# Tuning a nanobody against a polymerase beta nucleotidyltransferase domain

The target surface in question consisted of helices beside a short stretch of strand, with hydrophobic, polar and charged side chains close together. It belongs to a polymerase beta nucleotidyltransferase domain-containing protein.

Target sequence: MSLPIRKIIKLEYFYFIMVQLIEDKQISKIIEKAKKDEEVLAVALFGSYLTKKDYNDIDVCLFLDKKYSNLKLSNKKIDYAKEVNENIDVQIFQQLPMYIRMRILKEGKIIFVKDMPSLYDLAFLTIKEYNLYEKYYENYLSKMKNG

Starting nanobody: QVQLQESGGGLVQAGGSLRLSCAASERTLSNYNMGWFRQGPGKEREFAAAINAEGGSTYYADSVKGRFTISRDNDKNTVYLQMNSLKPDDTAVYYCAARRGGSNLFYPFDGVYDYWGQGTQVTVSS

In silico complex, binder last:
């Protein structure tokens, strides 16, 4: 895979033109907090709102810049959850099951990105890990059927 | 839901041209982000070109930029890859891929595309 590094101009414009919904006061609080948080790489919206016409809630996903302990991730999630009401769930990308992480990459709406190359690196590693998981699981099922 | 069929591959001499076609079963292909990927002998599959669903913005890998052009014909529900100035290094199986709407930030990653064709062989001889 190759992606020109000189897309930074488009990425900077991308940061400033993300459209906010009517609930944008709470999402805006999350984005402003994320801008100041050196550990947050990106923020996405996901969930039924993106795949169905009759959704009931909105999920917000934080992409962190690297791997952290589960305790730190959970504390980060709680810290951000304070910025929203019960209709908006805050999740940490690195805490989610592989299937959900893939759905966020495929169907999610990235509304804030600090560094696009780093986000691409994270996406590449996630996709690679997911593909290995699927291959390993299929081999396991095949051996169970034959054994 | 979406079945993709590539065509137009073949043998061509270096410097020549080919146009690949990707026909889709879904009549609303305009609602899909489309991509072309290729896998050369002994190489990993790599991104070649993509075209967004909405405004039809196009993207190209550095290795093909200026030589390849992706386009779509919504009336025929078909996406094309015009390949000019072909080189032996362009020899590969070319795959058409589709992903329904939304953000296309991850267009270079084959893992985010849900629907794939069987591939068509392009061989560029010296």
């Amino acid at each position: 895979m190759s992606l020109p590094i000189r897309k930074i101009i488009k990425l900077e414009y991308f940061y400033f033109i993300m459209v906010q919904l009517i609930e944008d006061k709470q999402i805006s609080k999350i984005i402003e907090k994320a801008k100041k948080d050196e550990e947050v790489l990106a923020v996405a919206l996901f969930g039924s709102y993106l795949t169905k016409k009759d959704y009931n809630d909105i999920d917000v996903c934080l992409f962190l810049d690297k791997k952290y302990s589960n305790l730190k991730l959970s504390n980060k999630k709680i810290d951000y959850a304070k910025e929203v009401n019960e209709n908006i769930d805050v999740q940490i990308f690195q805490q989610l099951p592989m299937y959900i992480r893939m759905r966020i990459l495929k169907e999610g709406k990235i509304i804030f990105v600090k560094d696009m190359p780093s986000l691409y690196d994270l996406a590449f590693l996630t996709i690679k890990e997911y593909n290995l998981y699927e291959k390993y699981y299929e081999n396991y099922l095949s051996k169970m059927k034959n054994g | 839901q979406v079945q993709l069929q590539e065509s137009g591959g073949g043998l061509v001499q270096a410097g020549g041209s080919l146009r690949l076609s990707c026909a889709a079963s879904e009549r609303t292909l305009s609602n899909y982000n489309m991509g072309w990927f290729r896998q050369g002998p002994g190489k990993e599959r790599e991104f070649a070109a993509a075209i967004n669903a909405e405004g039809g913005s196009t993207y190209y890998a550095d290795s093909v930029k200026g030589r390849f052009t992706i386009s779509r014909d919504n009336d025929k529900n078909t996406v094309y890859l015009q390949m000019n100035s072909l080189k032996p290094d362009d020899t590969a199986v070319y795959y058409c891929a589709a992903r329904r709407g939304g953000s296309n930030l991850f267009y270079p990653f084959d893992g985010v595309y849900d629907y794939w064709g069987q591939g068509t062989q392009v061989t560029v001889s010296s």

All structures and binding outcomes here were computed, and none was measured. Each step made one change in the binder's CDR3 loop and was compared with the baseline, meaning the best design up to that point. The first baseline was the starting nanobody, which had no reliable placement on the target.

## 1. Leucine 105 to serine

Changing binder leucine 105 to serine sent computed binding down. A hydrophobic side chain became small and polar, but neither design had a dependable pose, so contacts could not explain the loss.

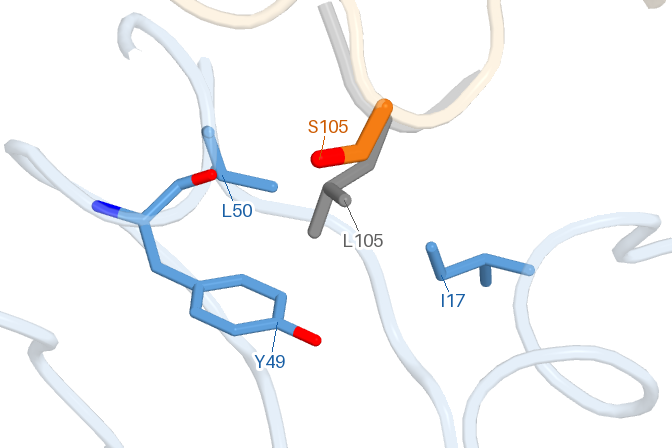
Leucine 105 to serine near target Ile17, Tyr49 and Leu50, with the old side chain overlaid in gray, the new one orange and target residues blue. These views use one predicted model apiece and draw its polar contacts as dashes; the description keeps to bonds found in a majority of the models.

## 2. Phenylalanine 106 to tyrosine

The modelled interface deteriorated when binder phenylalanine 106 became tyrosine. The change only added a hydroxyl to the ring, and with both placements uncertain, the cause stayed unclear. Phe106 remained.

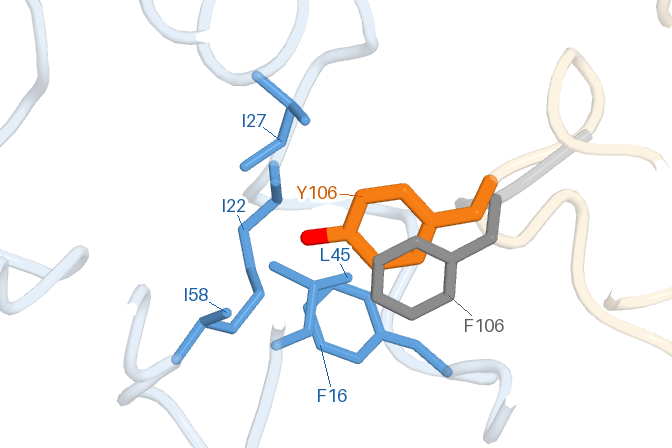
Phenylalanine 106 to tyrosine, overlaid near target Phe16, Ile22, Ile27, Leu45 and Ile58.

## 3. Proline 108 to isoleucine

With binder proline 108 changed to isoleucine, computed binding went up. A credible pose emerged, in which Ile108 rested against target Tyr120. Removing proline's backbone constraint may have freed the loop, while isoleucine offered a hydrophobic partner for the ring. Ile108 joined the baseline.

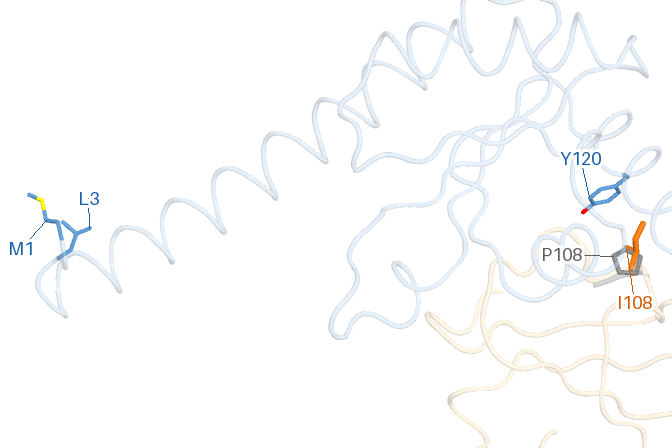
Proline 108 to isoleucine, with target Met1, Leu3 and Tyr120.

## 4. Phenylalanine 109 to valine

Swapping binder phenylalanine 109 to valine drove computed binding sharply down. Phe109 had lain across target Tyr120, Ala123, Phe124 and Ile127, a hydrophobic helix face. The variant had no reliable pose, probably because valine was too short to cover that surface.

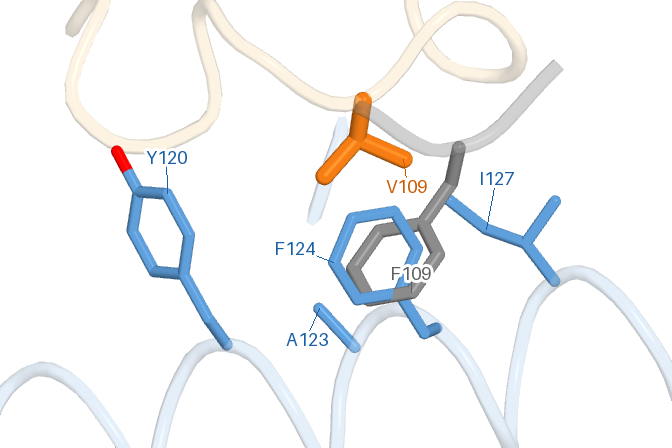
Phenylalanine 109 to valine, with target Tyr120, Ala123, Phe124 and Ile127.

## 5. Aspartate 110 to glutamate

Binder aspartate 110 was changed to glutamate, and the modelled interface deteriorated. Asp110 had made no consistent target contact, yet lengthening it left the placement uncertain. Contacts did not explain this, though an effect on loop shape was possible.

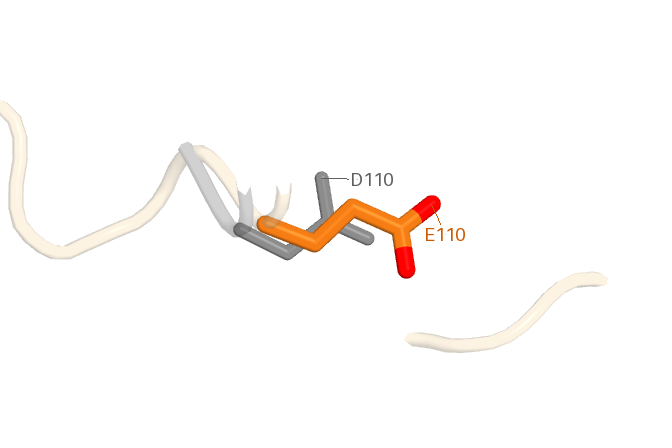
Aspartate 110 to glutamate, with no target residue near enough to draw.

## 6. Leucine 105 to histidine

Changing binder leucine 105 to histidine made the modelled interface deteriorate badly. The leucine had nestled against target Ile110 and Met116 while its backbone hydrogen-bonded to Tyr120. Histidine gave no trustworthy pose, suggesting that a polar ring suited this greasy patch poorly.

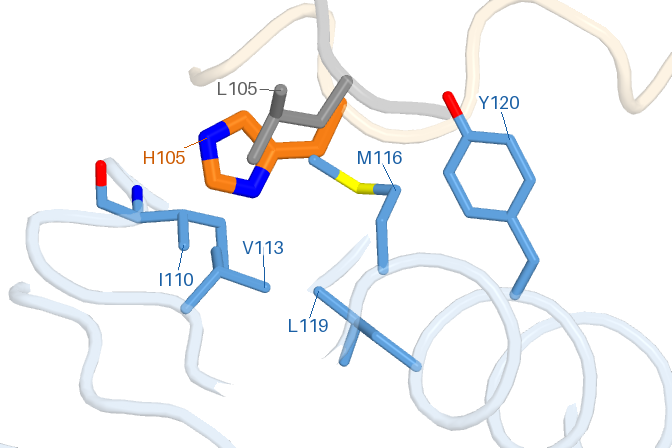
Leucine 105 to histidine, overlaid near target Ile110, Val113, Met116, Leu119 and Tyr120.

## 7. Phenylalanine 106 to leucine

When binder phenylalanine 106 became leucine, computed binding went down steeply. The ring had sat among the target's own Leu105, Ile110, Leu119, Tyr120 and Ala123, and the variant could not be placed reliably. Leucine is also hydrophobic, so size and flatness apparently mattered too.

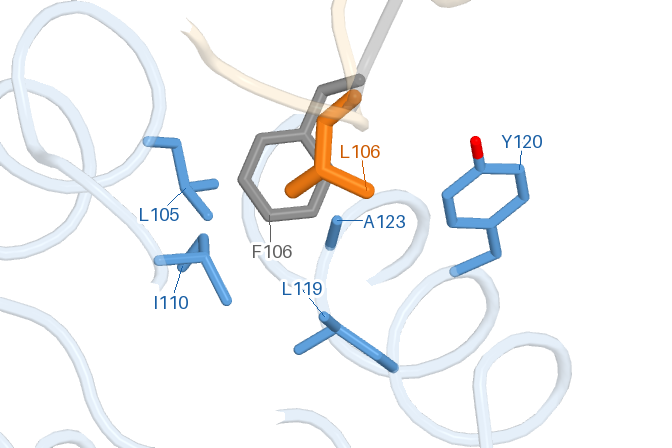
Phenylalanine 106 to leucine, overlaid near target Leu105, Ile110, Leu119, Tyr120 and Ala123.

## 8. Arginine 99 to tyrosine

The change of binder arginine 99 to tyrosine improved the modelled interface. Arg99 had hydrogen-bonded to the backbone of target Lys106, whereas Tyr99 leaned against that residue. The binder's Gly111 backbone also gained a hydrogen bond to target Asn131, and binder Val112 reached target Met102. A neutral ring plausibly suited the lysine better than another positive charge. Tyr99 was carried forward with Ile108.

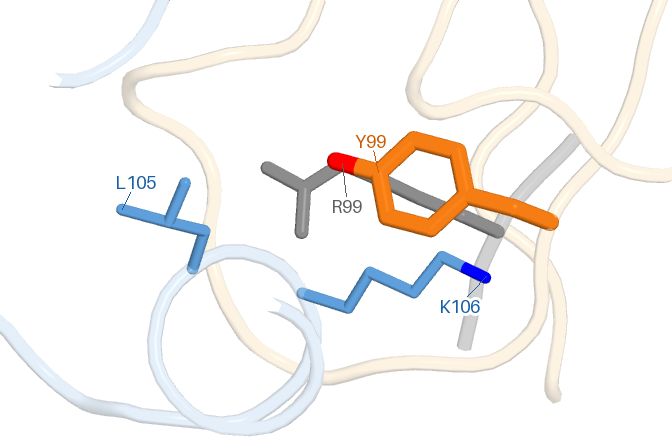
Arginine 99 to tyrosine, with target Leu105 and Lys106.

## 9. Glycine 111 to glutamate

Turning binder glycine 111 to glutamate took computed binding far down. Packing against target Ile127 replaced the backbone hydrogen bond to Asn131, and the pose moved. Binder Val112 left target Met102 and Ile127 for Lys106, while binder Gly102 gained a backbone hydrogen bond with target Glu107. The earlier arrangement may have had no room for glutamate.

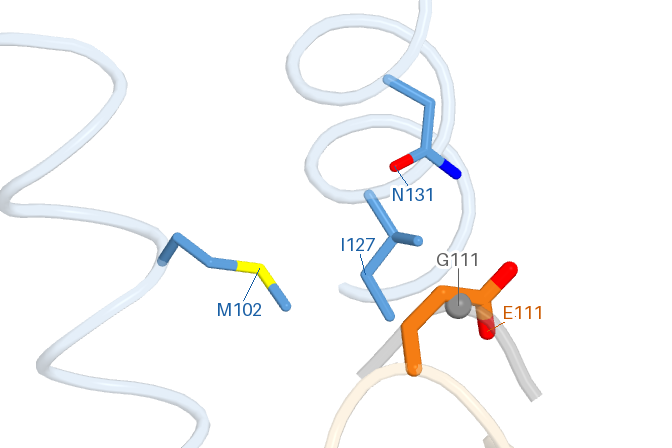
Glycine 111 to glutamate, with target Met102, Ile127 and Asn131.

## 10. Leucine 105 to isoleucine

Changing binder leucine 105 to isoleucine left computed binding essentially level. Although the pose moved, isoleucine kept the contacts with target Ile110 and Met116 and the backbone hydrogen bond to Tyr120, and also packed against that tyrosine. Either aliphatic shape seemed acceptable, and the baseline retained leucine.

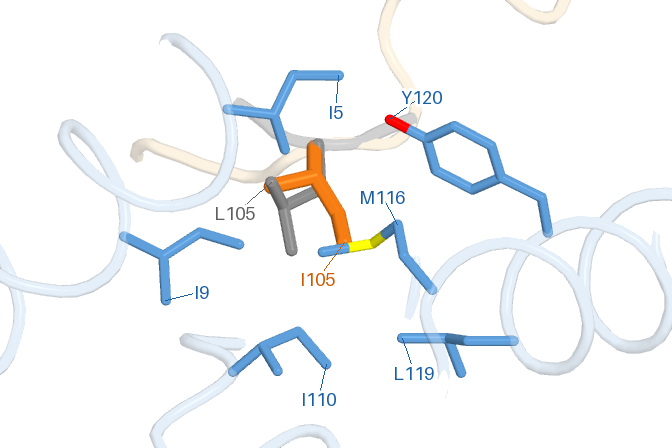
Leucine 105 to isoleucine, overlaid near target Ile5, Ile9, Ile110, Met116, Leu119 and Tyr120.

## 11. Aspartate 114 to glycine

After binder aspartate 114 became glycine, the modelled interface deteriorated severely. Asp114 had formed a salt bridge with target Lys106, and the variant lacked a dependable pose. Losing the charge pair was a likely cause, though added flexibility could have contributed.

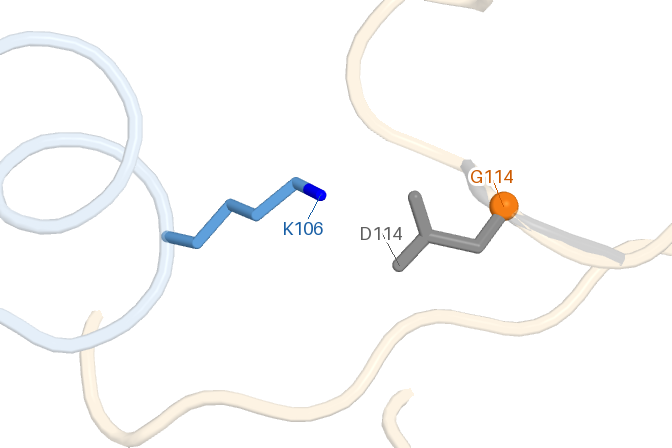
Aspartate 114 to glycine, overlaid near target Lys106.

## 12. Tyrosine 99 to proline

Changing binder tyrosine 99 to proline brought computed binding down heavily. Tyr99 had touched target Lys106, but proline made no lasting contact. Binder Gly111 lost its bond to target Asn131, and binder Val112 traded target Met102 for Lys106. The contacts gained in step 8 were thus undone, suggesting that the ring helped position the loop.

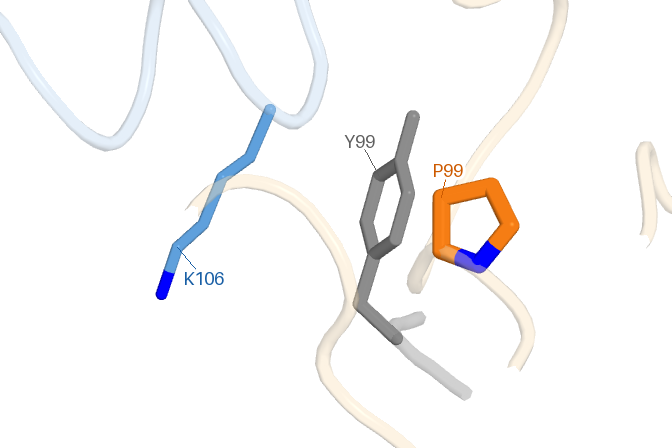
Tyrosine 99 to proline, with target Lys106.

## 13. Isoleucine 108 to leucine

On changing binder isoleucine 108 to leucine, the modelled interface deteriorated. Both residues contacted target Tyr120, but binder Val112 again exchanged target Met102 for Lys106. Isoleucine branches closer to the backbone, which may have supported a better loop shape.

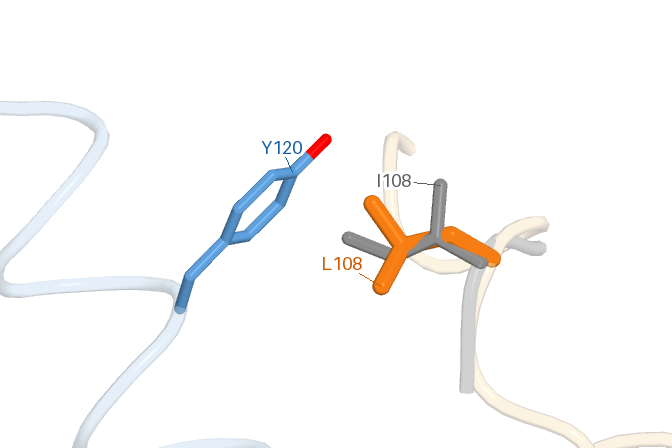
Isoleucine 108 to leucine, with target Tyr120.

## 14. Phenylalanine 106 to aspartate

Binder phenylalanine 106 was switched to aspartate, and computed binding went down by a wide margin. The ring's packing with target Leu105, Ile110, Leu119, Tyr120 and Ala123 gave way to an uncertain placement. A small carboxylate would probably fill this hydrophobic site poorly and be costly to bury.

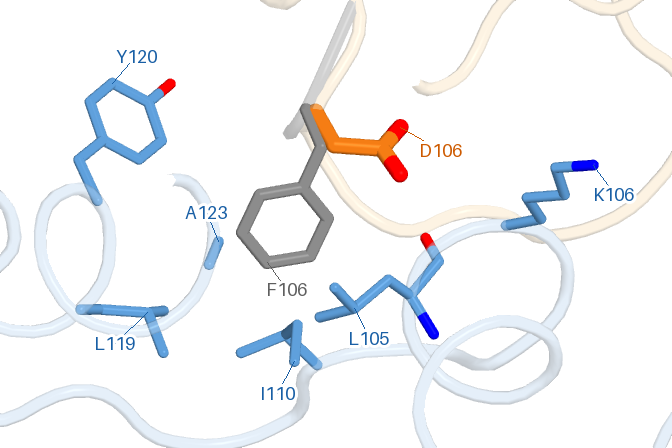
Phenylalanine 106 to aspartate, overlaid near target Leu105, Lys106, Ile110, Leu119, Tyr120 and Ala123.

## 15. Valine 112 to leucine

Changing binder valine 112 to leucine improved the modelled interface. Leucine kept valine's contacts with target Met102 and Ile127 and added target Leu105 and Lys106, presumably through its longer reach. The pose adjusted, and binder Ser103 gained a hydrogen bond to the target's Lys106 backbone. Binder Asn104 now met target Lys109 and hydrogen-bonded to the Ile110 backbone. Leu112 entered the baseline alongside Tyr99 and Ile108.

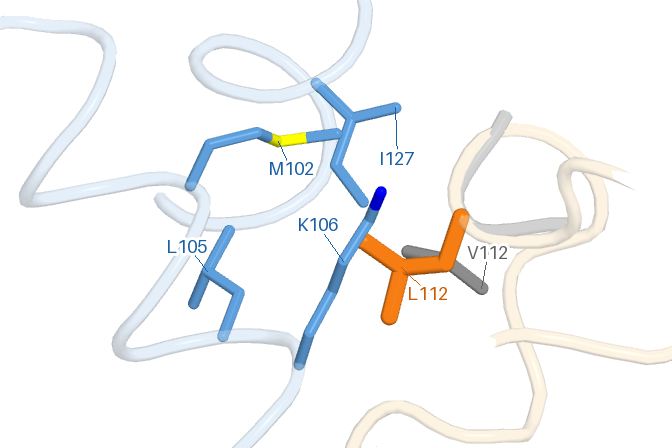
Valine 112 to leucine, with target Met102, Leu105, Lys106 and Ile127.

## 16. Glycine 101 to glutamate

With binder glycine 101 changed to glutamate, computed binding went sharply down. Glycine had only grazed target Lys106 and Glu107, and glutamate just brushed Glu107. However, target Lys106 lost its packing with binder Tyr99 and backbone hydrogen bonds with binder Gly102 and Ser103. The loop may have needed glycine's flexibility, and repulsion from Glu107 was also possible.

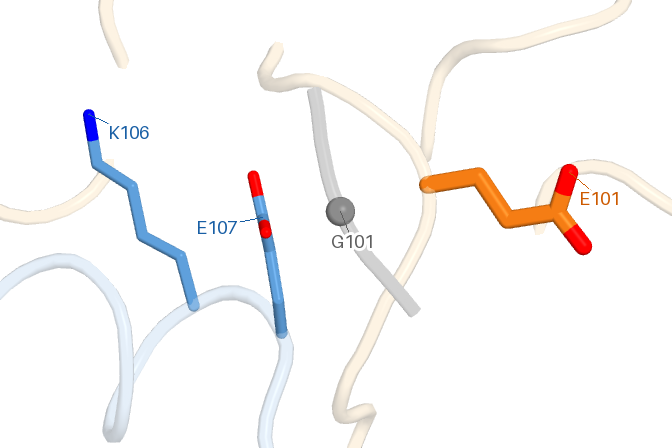
Glycine 101 to glutamate, with target Lys106 and Glu107.

## 17. Phenylalanine 109 to arginine

When binder phenylalanine 109 became arginine, the modelled interface deteriorated greatly. Phe109 had covered target Tyr120, Ala123, Phe124 and Ile127, whereas arginine yielded no convincing pose. It had ample length, but its charge likely clashed with the nonpolar character of that helix face.

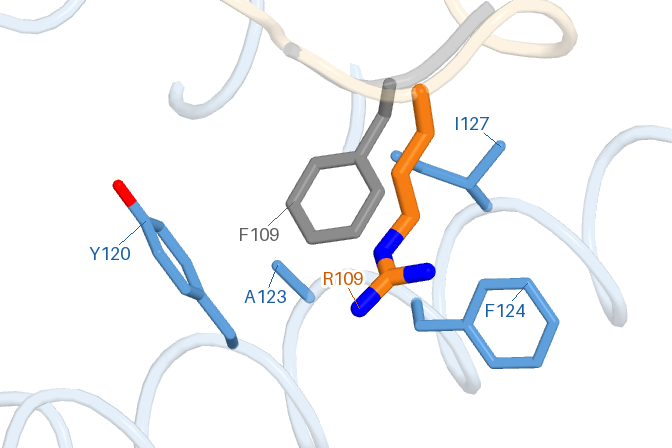
Phenylalanine 109 to arginine, overlaid near target Tyr120, Ala123, Phe124 and Ile127.

## 18. Phenylalanine 109 to tyrosine

Changing binder phenylalanine 109 to tyrosine moved computed binding down. The ring still met target Phe124 and Ile127, but a hydrogen bond to the Tyr120 backbone replaced packing with Tyr120 and Ala123. The binder repositioned, and its Ser103 and Asn104 lost the contacts gained in step 15. Accommodating the hydroxyl apparently cost more than it returned, and Phe109 stayed.

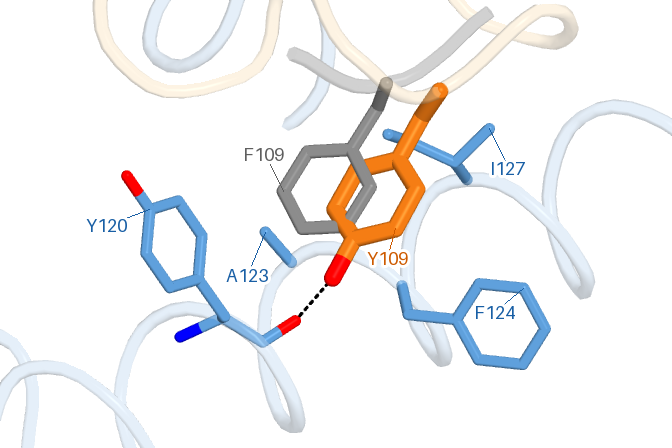
Phenylalanine 109 to tyrosine, with target Tyr120, Ala123, Phe124 and Ile127.

## The resulting design

The best design came from step 15 and combined arginine 99 to tyrosine, proline 108 to isoleucine and valine 112 to leucine. Its computed binding was far above that of the starting nanobody, and its interface was predicted with confidence.

Final sequence: QVQLQESGGGLVQAGGSLRLSCAASERTLSNYNMGWFRQGPGKEREFAAAINAEGGSTYYADSVKGRFTISRDNDKNTVYLQMNSLKPDDTAVYYCAAYRGGSNLFYIFDGLYDYWGQGTQVTVSS

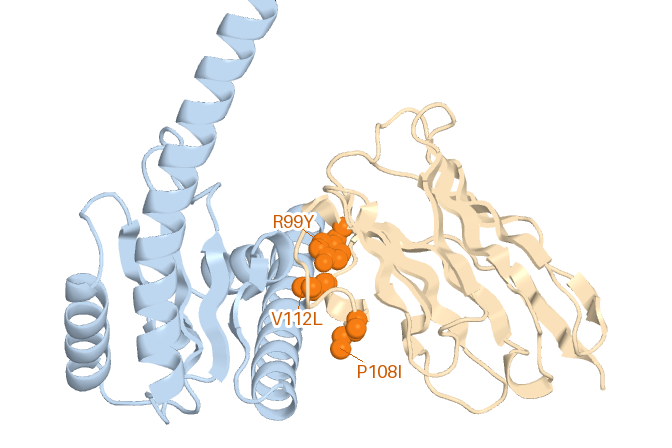
The whole final complex, with the target pale blue, the binder pale orange and side chains that differ from the start as orange spheres.

## What this target wanted from a binder

The predictions favored a hydrophobic CDR3 core, with phenylalanine at binder position 106 between the target's strand and helices, and another at 109 along the helix from Tyr120 to Ile127. Around these they preferred aliphatic binder residues: leucine or isoleucine at 105, isoleucine at 108 and leucine at 112.

Target Lys106 was a second hub, engaging binder Tyr99 through packing, Asp114 through a salt bridge, and Gly102 and Ser103 through backbone hydrogen bonds. Binder Asn104 bonded to the target strand, and Glu54 in CDR2, which was never varied, formed a salt bridge with target Lys109.

The predictions disfavored shrinking, charging or hydroxylating either phenylalanine, placing a polar residue at binder position 105, using proline at 99 or 108, and removing the acid at 114. They also argued against glutamate in place of Gly101, Asp110 or Gly111, where residues with little or no side-chain contact probably helped hold the loop in shape.